Side-chain recognition between a minibinder and a DUF2487 protein

The target is a DUF2487 domain-containing protein from Bacillaceae.

Target sequence: MKWAANDALALEKEKQYIDTLVVPLIPAGLAPSMLENIQAGEFAMLLSEELERQLRGRIMLSPPFTYLPQEEHALIRLMEWKKDAEADFKHIVFLTTDSIWKTAGGDLQKNVIWIPSIPLQNLDREVTGQLLESHLQQIMNILLQFWNCK

Starting minibinder: NEAEYIERQAPEKYRFLKRARKRSGKSSKEFKKGLREWRREAKKAGDIDSVFRLFFQARQKFFQ

Predicted starting complex, target first:
């Protein structure tokens, strides 16, 4: 389900089956690597949107969690998001292309799916679609493990 | 009831598999067979985890 009123109305009967929250983690820092942050966030959003489209009826796509790369309390803020979401979702996924989250540690590490970022601006639409499909297959394999785990 | 859930989800999954079929070069006959198999087996399994596991298996046939 997208974070949109029309989707919430259209999927009203699916609400009891929507047990998985996907939260894109988006770096919003301007320095030192603004372009890298834009590319990482753009790719994470594209993956998250396509993932919801294909797994519609089970996945809720959350508004993105945005952070500054130098932010000291990003981990604490994300733990608060996880705690709040656990009231409504059995499975919570933090989808990111930023390597800072590969080693987040602690309880959050189990929820993080990290995918390497690929610059989209130099690729044609067919190549972009093939890369998205490859990464979606990786994410779906991880989701199947989460869903089959007791 | 998971059978009703499957019937509500089938149109979206059908559209996705049709697009995936176009990229994979699979015939329309193989695609329609794959969709019928998914609907039949998912209804027989009767749980949401099986619905998505079986959908993933059907999807893989179009991306191999």
């Amino acid at each position: 389900m997208k974070w949109a009123a029309n989707d919430a109305l259209a999927l009203e009967k699916e609400k009891q089956y929507i047990d998985t929250l996907v939260v894109p983690l988006i770096p919003a820092g301007l320095a030192p690597s603004m372009l890298e942050n834009i590319q990482a966030g753009e790719f994470a959003m594209l993956l998250s949107e396509e993932l919801e489209r294909q797994l519609r009826g089970r996945i809720m796509l959350s508004p993105p969690f945005t952070y500054l790369p130098q932010e000291e309390h990003a981990l604490i803020r994300l733990m608060e998001w996880k705690k709040d979401a656990e009231a409504d979702f059995k499975h919570i996924v933090f989808l990111t292309t930023d390597s800072i989250w590969k080693t987040a540690g602690g309880d959050l590490q189990k929820n993080v799916i990290w995918i390497p970022s690929i610059p989209l601006q130099n690729l044609d639409r067919e190549v972009t679609g093939q890369l998205l499909e490859s990464h979606l297959q990786q994410i779906m394999n991880i989701l199947l493990q989460f869903w089959n785990c007791k | 009831n998971e059978a009703e859930y499957i019937e509500r989800q089938a149109p979206e999954k059908y559209r996705f598999l049709k697009r995936a079929r176009k990229r994979s070069g699979k015939s329309s006959k193989e695609f329609k067979k794959g969709l019928r198999e998914w609907r039949r087996e998912a209804k027989k399994a009767g749980d949401i985890d099986s619905v998505f596991r079986l959908f993933f298996q059907a999807r893989q046939k179009f991306f191999q």

All structures and binding outcomes here are computed, and none has been checked by experiment.

The first candidate, E2D/F52K, has much lower predicted affinity than the starting binder, which remains the reference. In the reference, E2 rests against target Y17, and F52 lies among target L55, R58 and W147. The candidate cannot be placed reliably on the target. A likely cause is the lysine, which brings positive charge to a largely nonpolar site beside an arginine, though the shorter D2 may contribute.

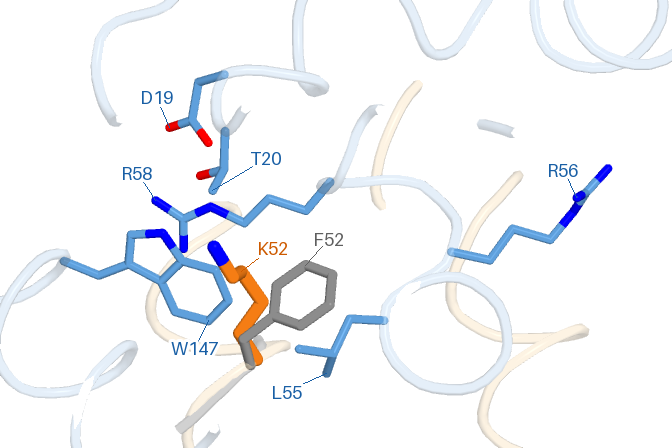
F52K overlaid on the earlier pose near target L55, R58 and W147, with the old side chain gray, the new one orange and target residues blue. Each close-up shows one of several predicted models, with close polar atoms joined by dashes; the discussion ignores those that don't recur across predictions.

F16T/R23H is strongly disfavored by the calculation. Binder F16 ordinarily covers target Q54, while R23 forms a salt bridge with target E133. Threonine offers less surface and histidine is short and mostly uncharged, but without a dependable model of the complex neither can be singled out.

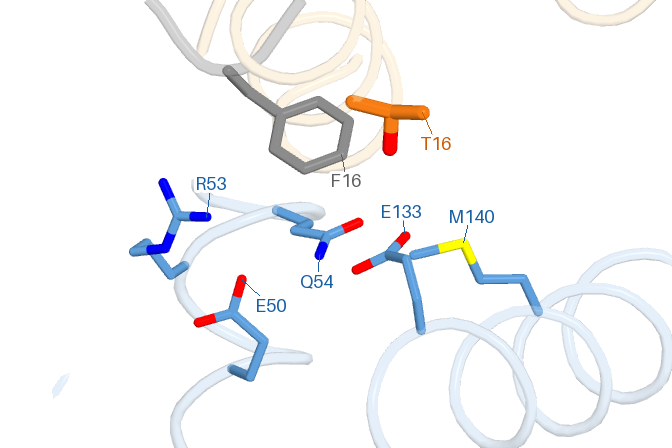
F16T overlaid on the earlier pose near target R53, Q54 and E133.

With F16E/F52E/R59H, the modelled interaction gets much weaker and no convincing arrangement emerges. Both phenylalanines give way to carboxylates, which are costly to bury. The binder also loses R59, which hydrogen-bonds to target Q54, pairs with E133 and lies against M140, a span that histidine probably cannot cover.

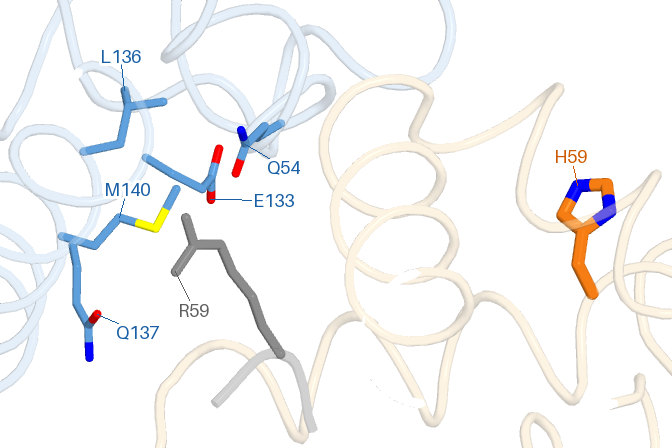
R59H overlaid on the earlier pose among target Q54, E133, Q137 and M140.

E12R/F56N is predicted to boost binding and becomes the reference. Binder E12 lay against target R56, whereas R12 forms a salt bridge with target E14, despite the like charge of R56 nearby. N56 keeps the phenylalanine's contact with target M140 and L144 and adds a hydrogen bond to Q137, which binder R59 now also engages. These polar links plausibly account for the gain.

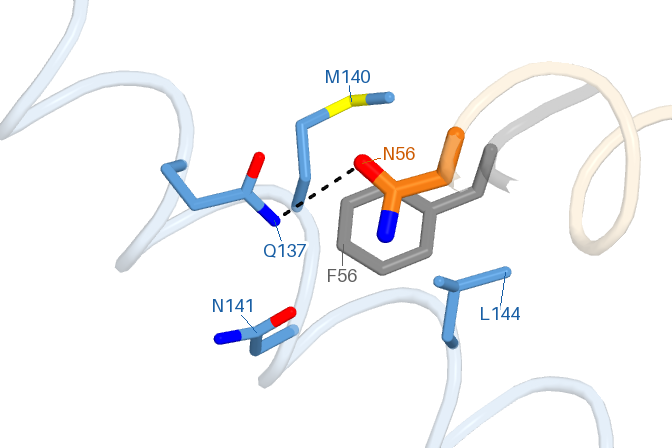
F56N beside target Q137, M140, N141 and L144.

For N1T/F16R, the predicted effect is negative, so the reference stands. Binder residue 1 keeps its backbone hydrogen bond to target Y17, and R16 still lies on target Q54. An arginine close to target R53 may be unwelcome, but the contacts give no clear explanation.

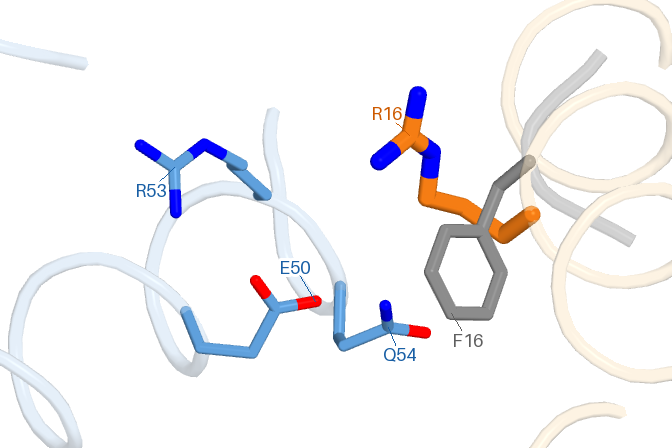
F16R near target E50, R53 and Q54.

R8V/F16Y leaves predicted affinity essentially unchanged and is not adopted. Y16 extends the ring's contact to target R53 and hydrogen-bonds to Q54, while V8 only grazes target E14, against which the longer arginine rested. A gain at one site may offset a loss at the other.

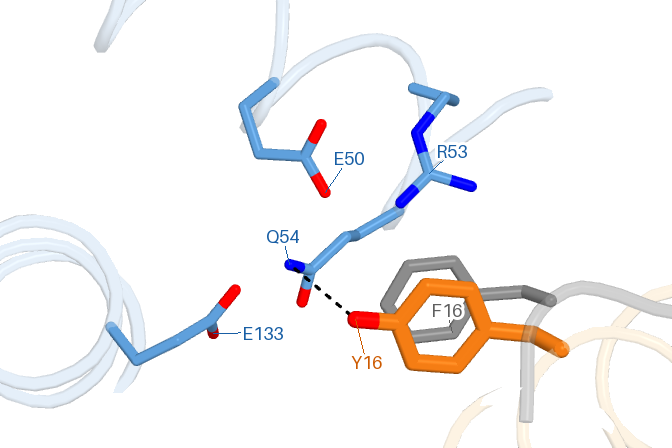
F16Y near target E50, R53, Q54 and E133.

Q9E/D49E is predicted to diminish binding and is set aside. In the reference, Q9 hydrogen-bonds to the backbone of target R56, and D49 pairs with target R58 next to W147. The candidate's placement is uncertain. Glutamate at 9 cannot donate a hydrogen bond as glutamine can, and at 49 its extra length may fit poorly.

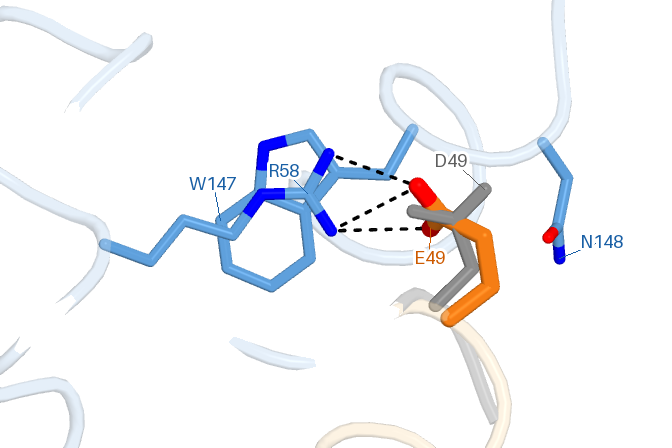
D49E near target R58, W147 and N148.

Predicted affinity is far lower for R12M/F16L/F52V, which also yields no trustworthy complex. The binder gives up the salt bridge from R12 to target E14, the ring over Q54, and the ring among L55, R58 and W147. Valine now joins lysine and glutamate as an unsuccessful replacement for F52, suggesting that size matters as well as hydrophobicity, although none was tested alone.

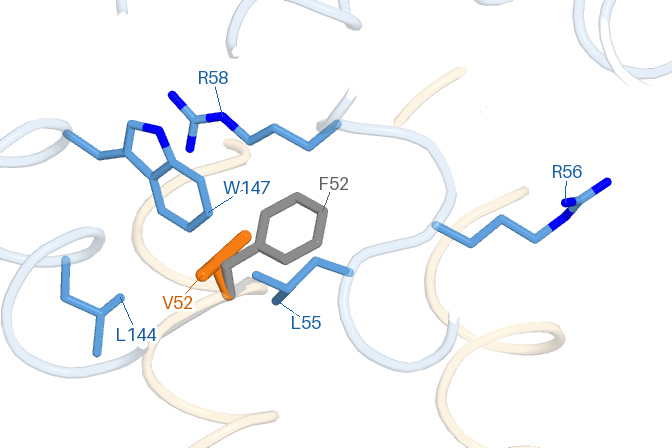
F52V overlaid on the earlier pose near target L55, R58 and W147.

With R23F/N56I/Q60E, the modelled interaction gets much stronger, and this candidate becomes the reference. R23, which by now only brushed target E50, gives way to a ring lying on target G129, Q130 and E133. I56 retains contact with target M140 and L144 and reaches L55 and W147, filling out a hydrophobic patch. E60 stays against target Q137 and gains a hydrogen bond to N141. Broader packing probably helps, but the credit belongs to the mutations together.

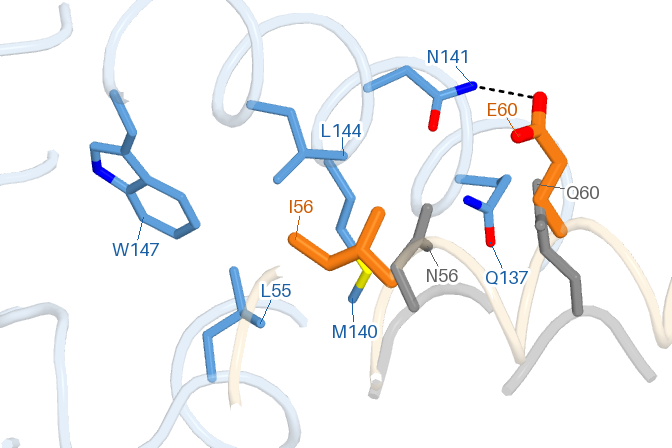
N56I/Q60E among target L55, Q137, M140, N141, L144 and W147.

The predicted effect of E2S/Y5H/Q9H is neutral, and the reference is kept. S2 preserves the contact and backbone hydrogen bond with target Y17. H5 reproduces the tyrosine's packing on target E14, Y17 and G57 and its hydrogen bond to the G57 backbone, so a smaller polar ring appears adequate. H9 adds a hydrogen bond to target E14 without net benefit.

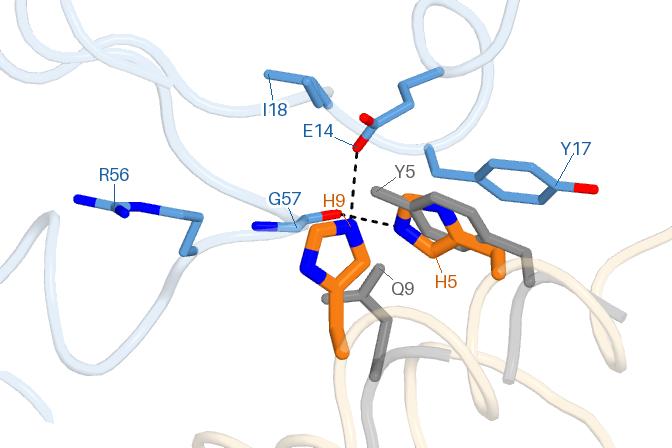
Y5H/Q9H near target E14, Y17, R56 and G57.

Q9M/W38F is favored by the calculation and is carried forward. Q9 had come to make only glancing contact with target R56 and G57, and the flexible, nonpolar methionine settles against both. Residue 38, in the binder's second helix, has no lasting contact with the target in either form, so any contribution is presumably indirect. The gain comes despite reduced packing by binder F23 and F63.

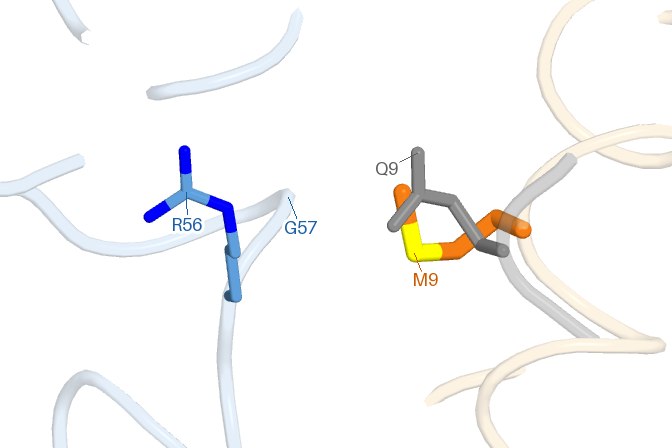
Q9M beside target R56 and G57.

Y5V/I56L is predicted to diminish binding sharply and is discarded. V5 still meets target E14 and Y17 but loses both the packing and the hydrogen bond at G57. L56 keeps target M140, L144 and W147 but loses L55 and the backbone-mediated hydrogen bond with Q137. Since position 56 has accommodated quite different side chains, the missing ring at 5 is the likelier cause.

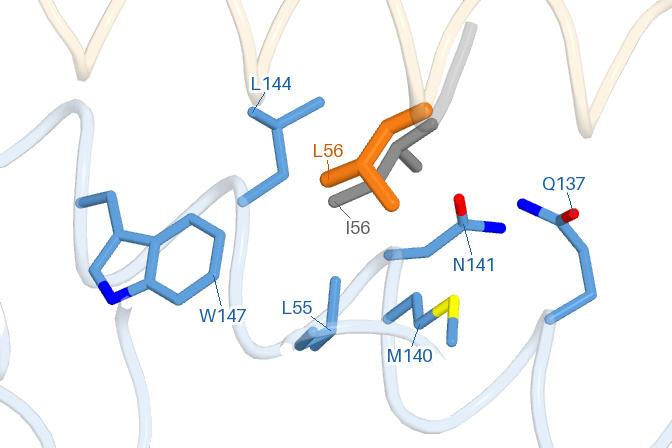
I56L among target L55, Q137, M140, L144 and W147.

For D49N/I56V, the modelled interaction is about as strong as before, and the reference does not change. N49 trades the salt bridge with target R58 for hydrogen bonds to R58 and the W147 backbone. The smaller V56 holds target M140 and L144 but no longer reaches L55 or W147. The charge at 49 seems dispensable.

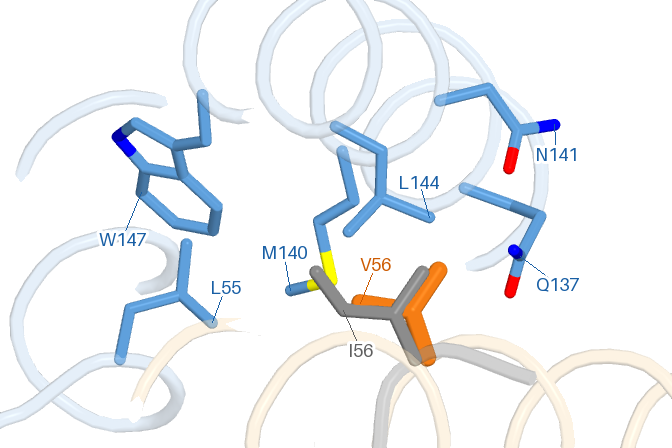
I56V among target L55, Q137, M140, L144 and W147.

The predicted effect of F16H/D49N is positive, making this the new reference. F16 lay on target Q54, whereas H16 covers both R53 and Q54 and hydrogen-bonds to the R53 backbone. N49 now simply rests against target R58, and binder F23 recovers its contact with target G129 and Q130. A ring that both packs and hydrogen-bonds plausibly suits this polar surface, though N49 may share the credit.

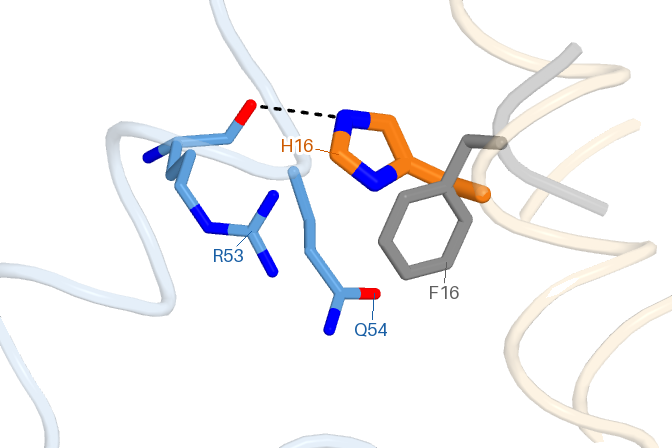
F16H beside target R53 and Q54.

N1S/H16V/A20L makes little difference to predicted affinity and is not retained. V16 keeps contact with target Q54 but loses R53 and the hydrogen bond. L20 just reaches target Q54 and E133, which alanine did not, while residue 1 remains marginal. A ring at 16 is therefore not essential in this setting, perhaps because the leucine compensates.

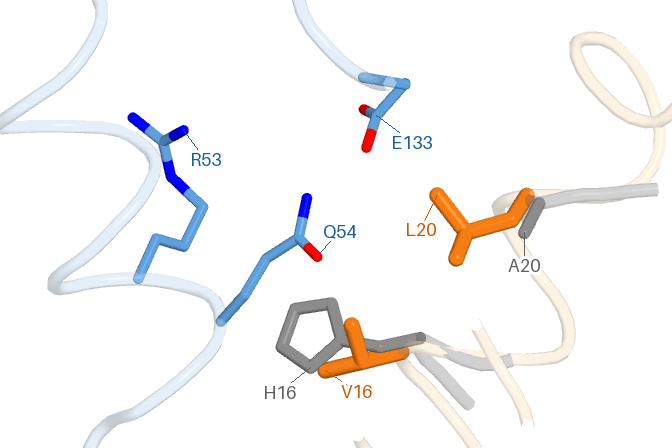
H16V/A20L near target R53, Q54 and E133.

Predicted affinity is lower for E2L/F63R, leaving the reference in place. L2 engages target Y17 just as glutamate did. F63 lay against target E133 and Q137, but R63 only skims them and forms no salt bridge with E133. Lost ring packing is the more likely explanation.

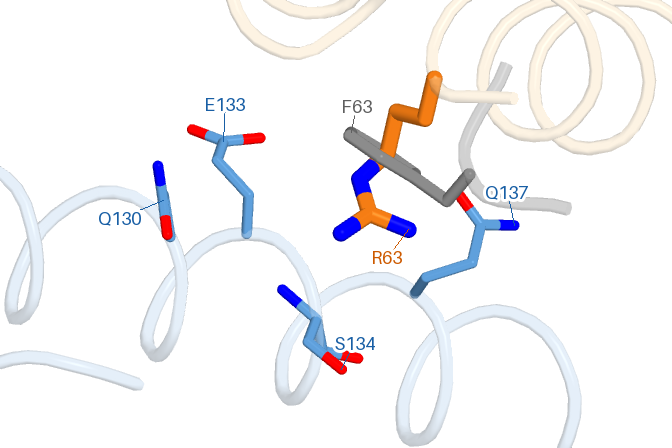
F63R near target Q130, E133, S134 and Q137.

Y5Q/R12Q is disfavored by the calculation and is not kept. Q5 touches only target Y17, giving up E14 and G57, and binder E2 also loses its hold on Y17. Q12 removes a like charge beside target R56 but also most of the packing there. As with valine, the result suggests that position 5 needs a ring to reach G57.

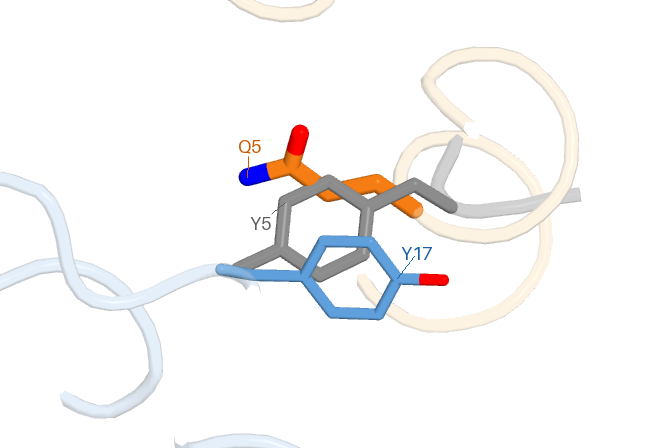
Y5Q beside target Y17, with the old binder overlaid on the new pose.

The best design overall is the reference established by F16H/D49N. It carries Q9M/E12R/F16H/R23F/W38F/D49N/F56I/Q60E relative to the starting binder, and its predicted affinity is much higher, with a confidently modelled interface.

Final minibinder: NEAEYIERMAPRKYRHLKRARKFSGKSSKEFKKGLREFRREAKKAGDINSVFRLFIQAREKFFQ

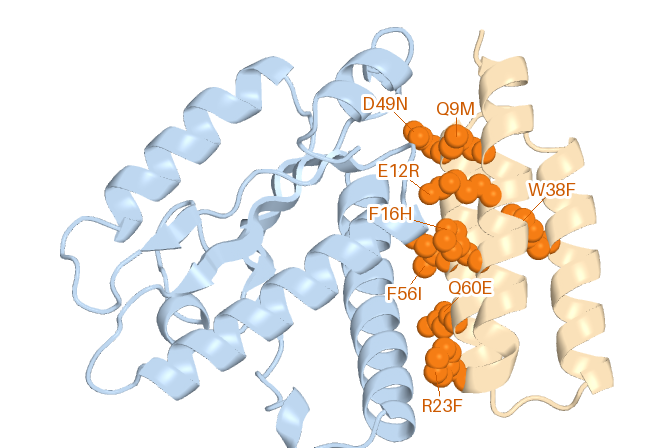
The final complex, with the target pale blue, the binder pale orange and side chains that differ from the start as orange spheres.

Against this target, the predictions favor a hydrophobic center on the binder's third helix, with F52 and F55 on target L55 and isoleucine, or possibly valine, at 56 against M140. Beside it, they favor R59 linking target Q54, E133 and Q137, E60 reaching N141, and F63 lying on E133 and Q137. On the first helix, they favor tyrosine or histidine at 5 to span target E14, Y17 and G57, methionine at 9, arginine at 12, a hydrogen-bonding ring at 16 over R53 and Q54, and phenylalanine at 23. Position 2 is permissive, and neutral asparagine serves at 49.

The calculations disfavor candidates with a small or charged residue at 52, no ring at 5, a charge at 16, histidine at 59, arginine at 63, or glutamates at 9 and 49. Every mutation was tested alongside others, so these preferences remain inferences about individual positions.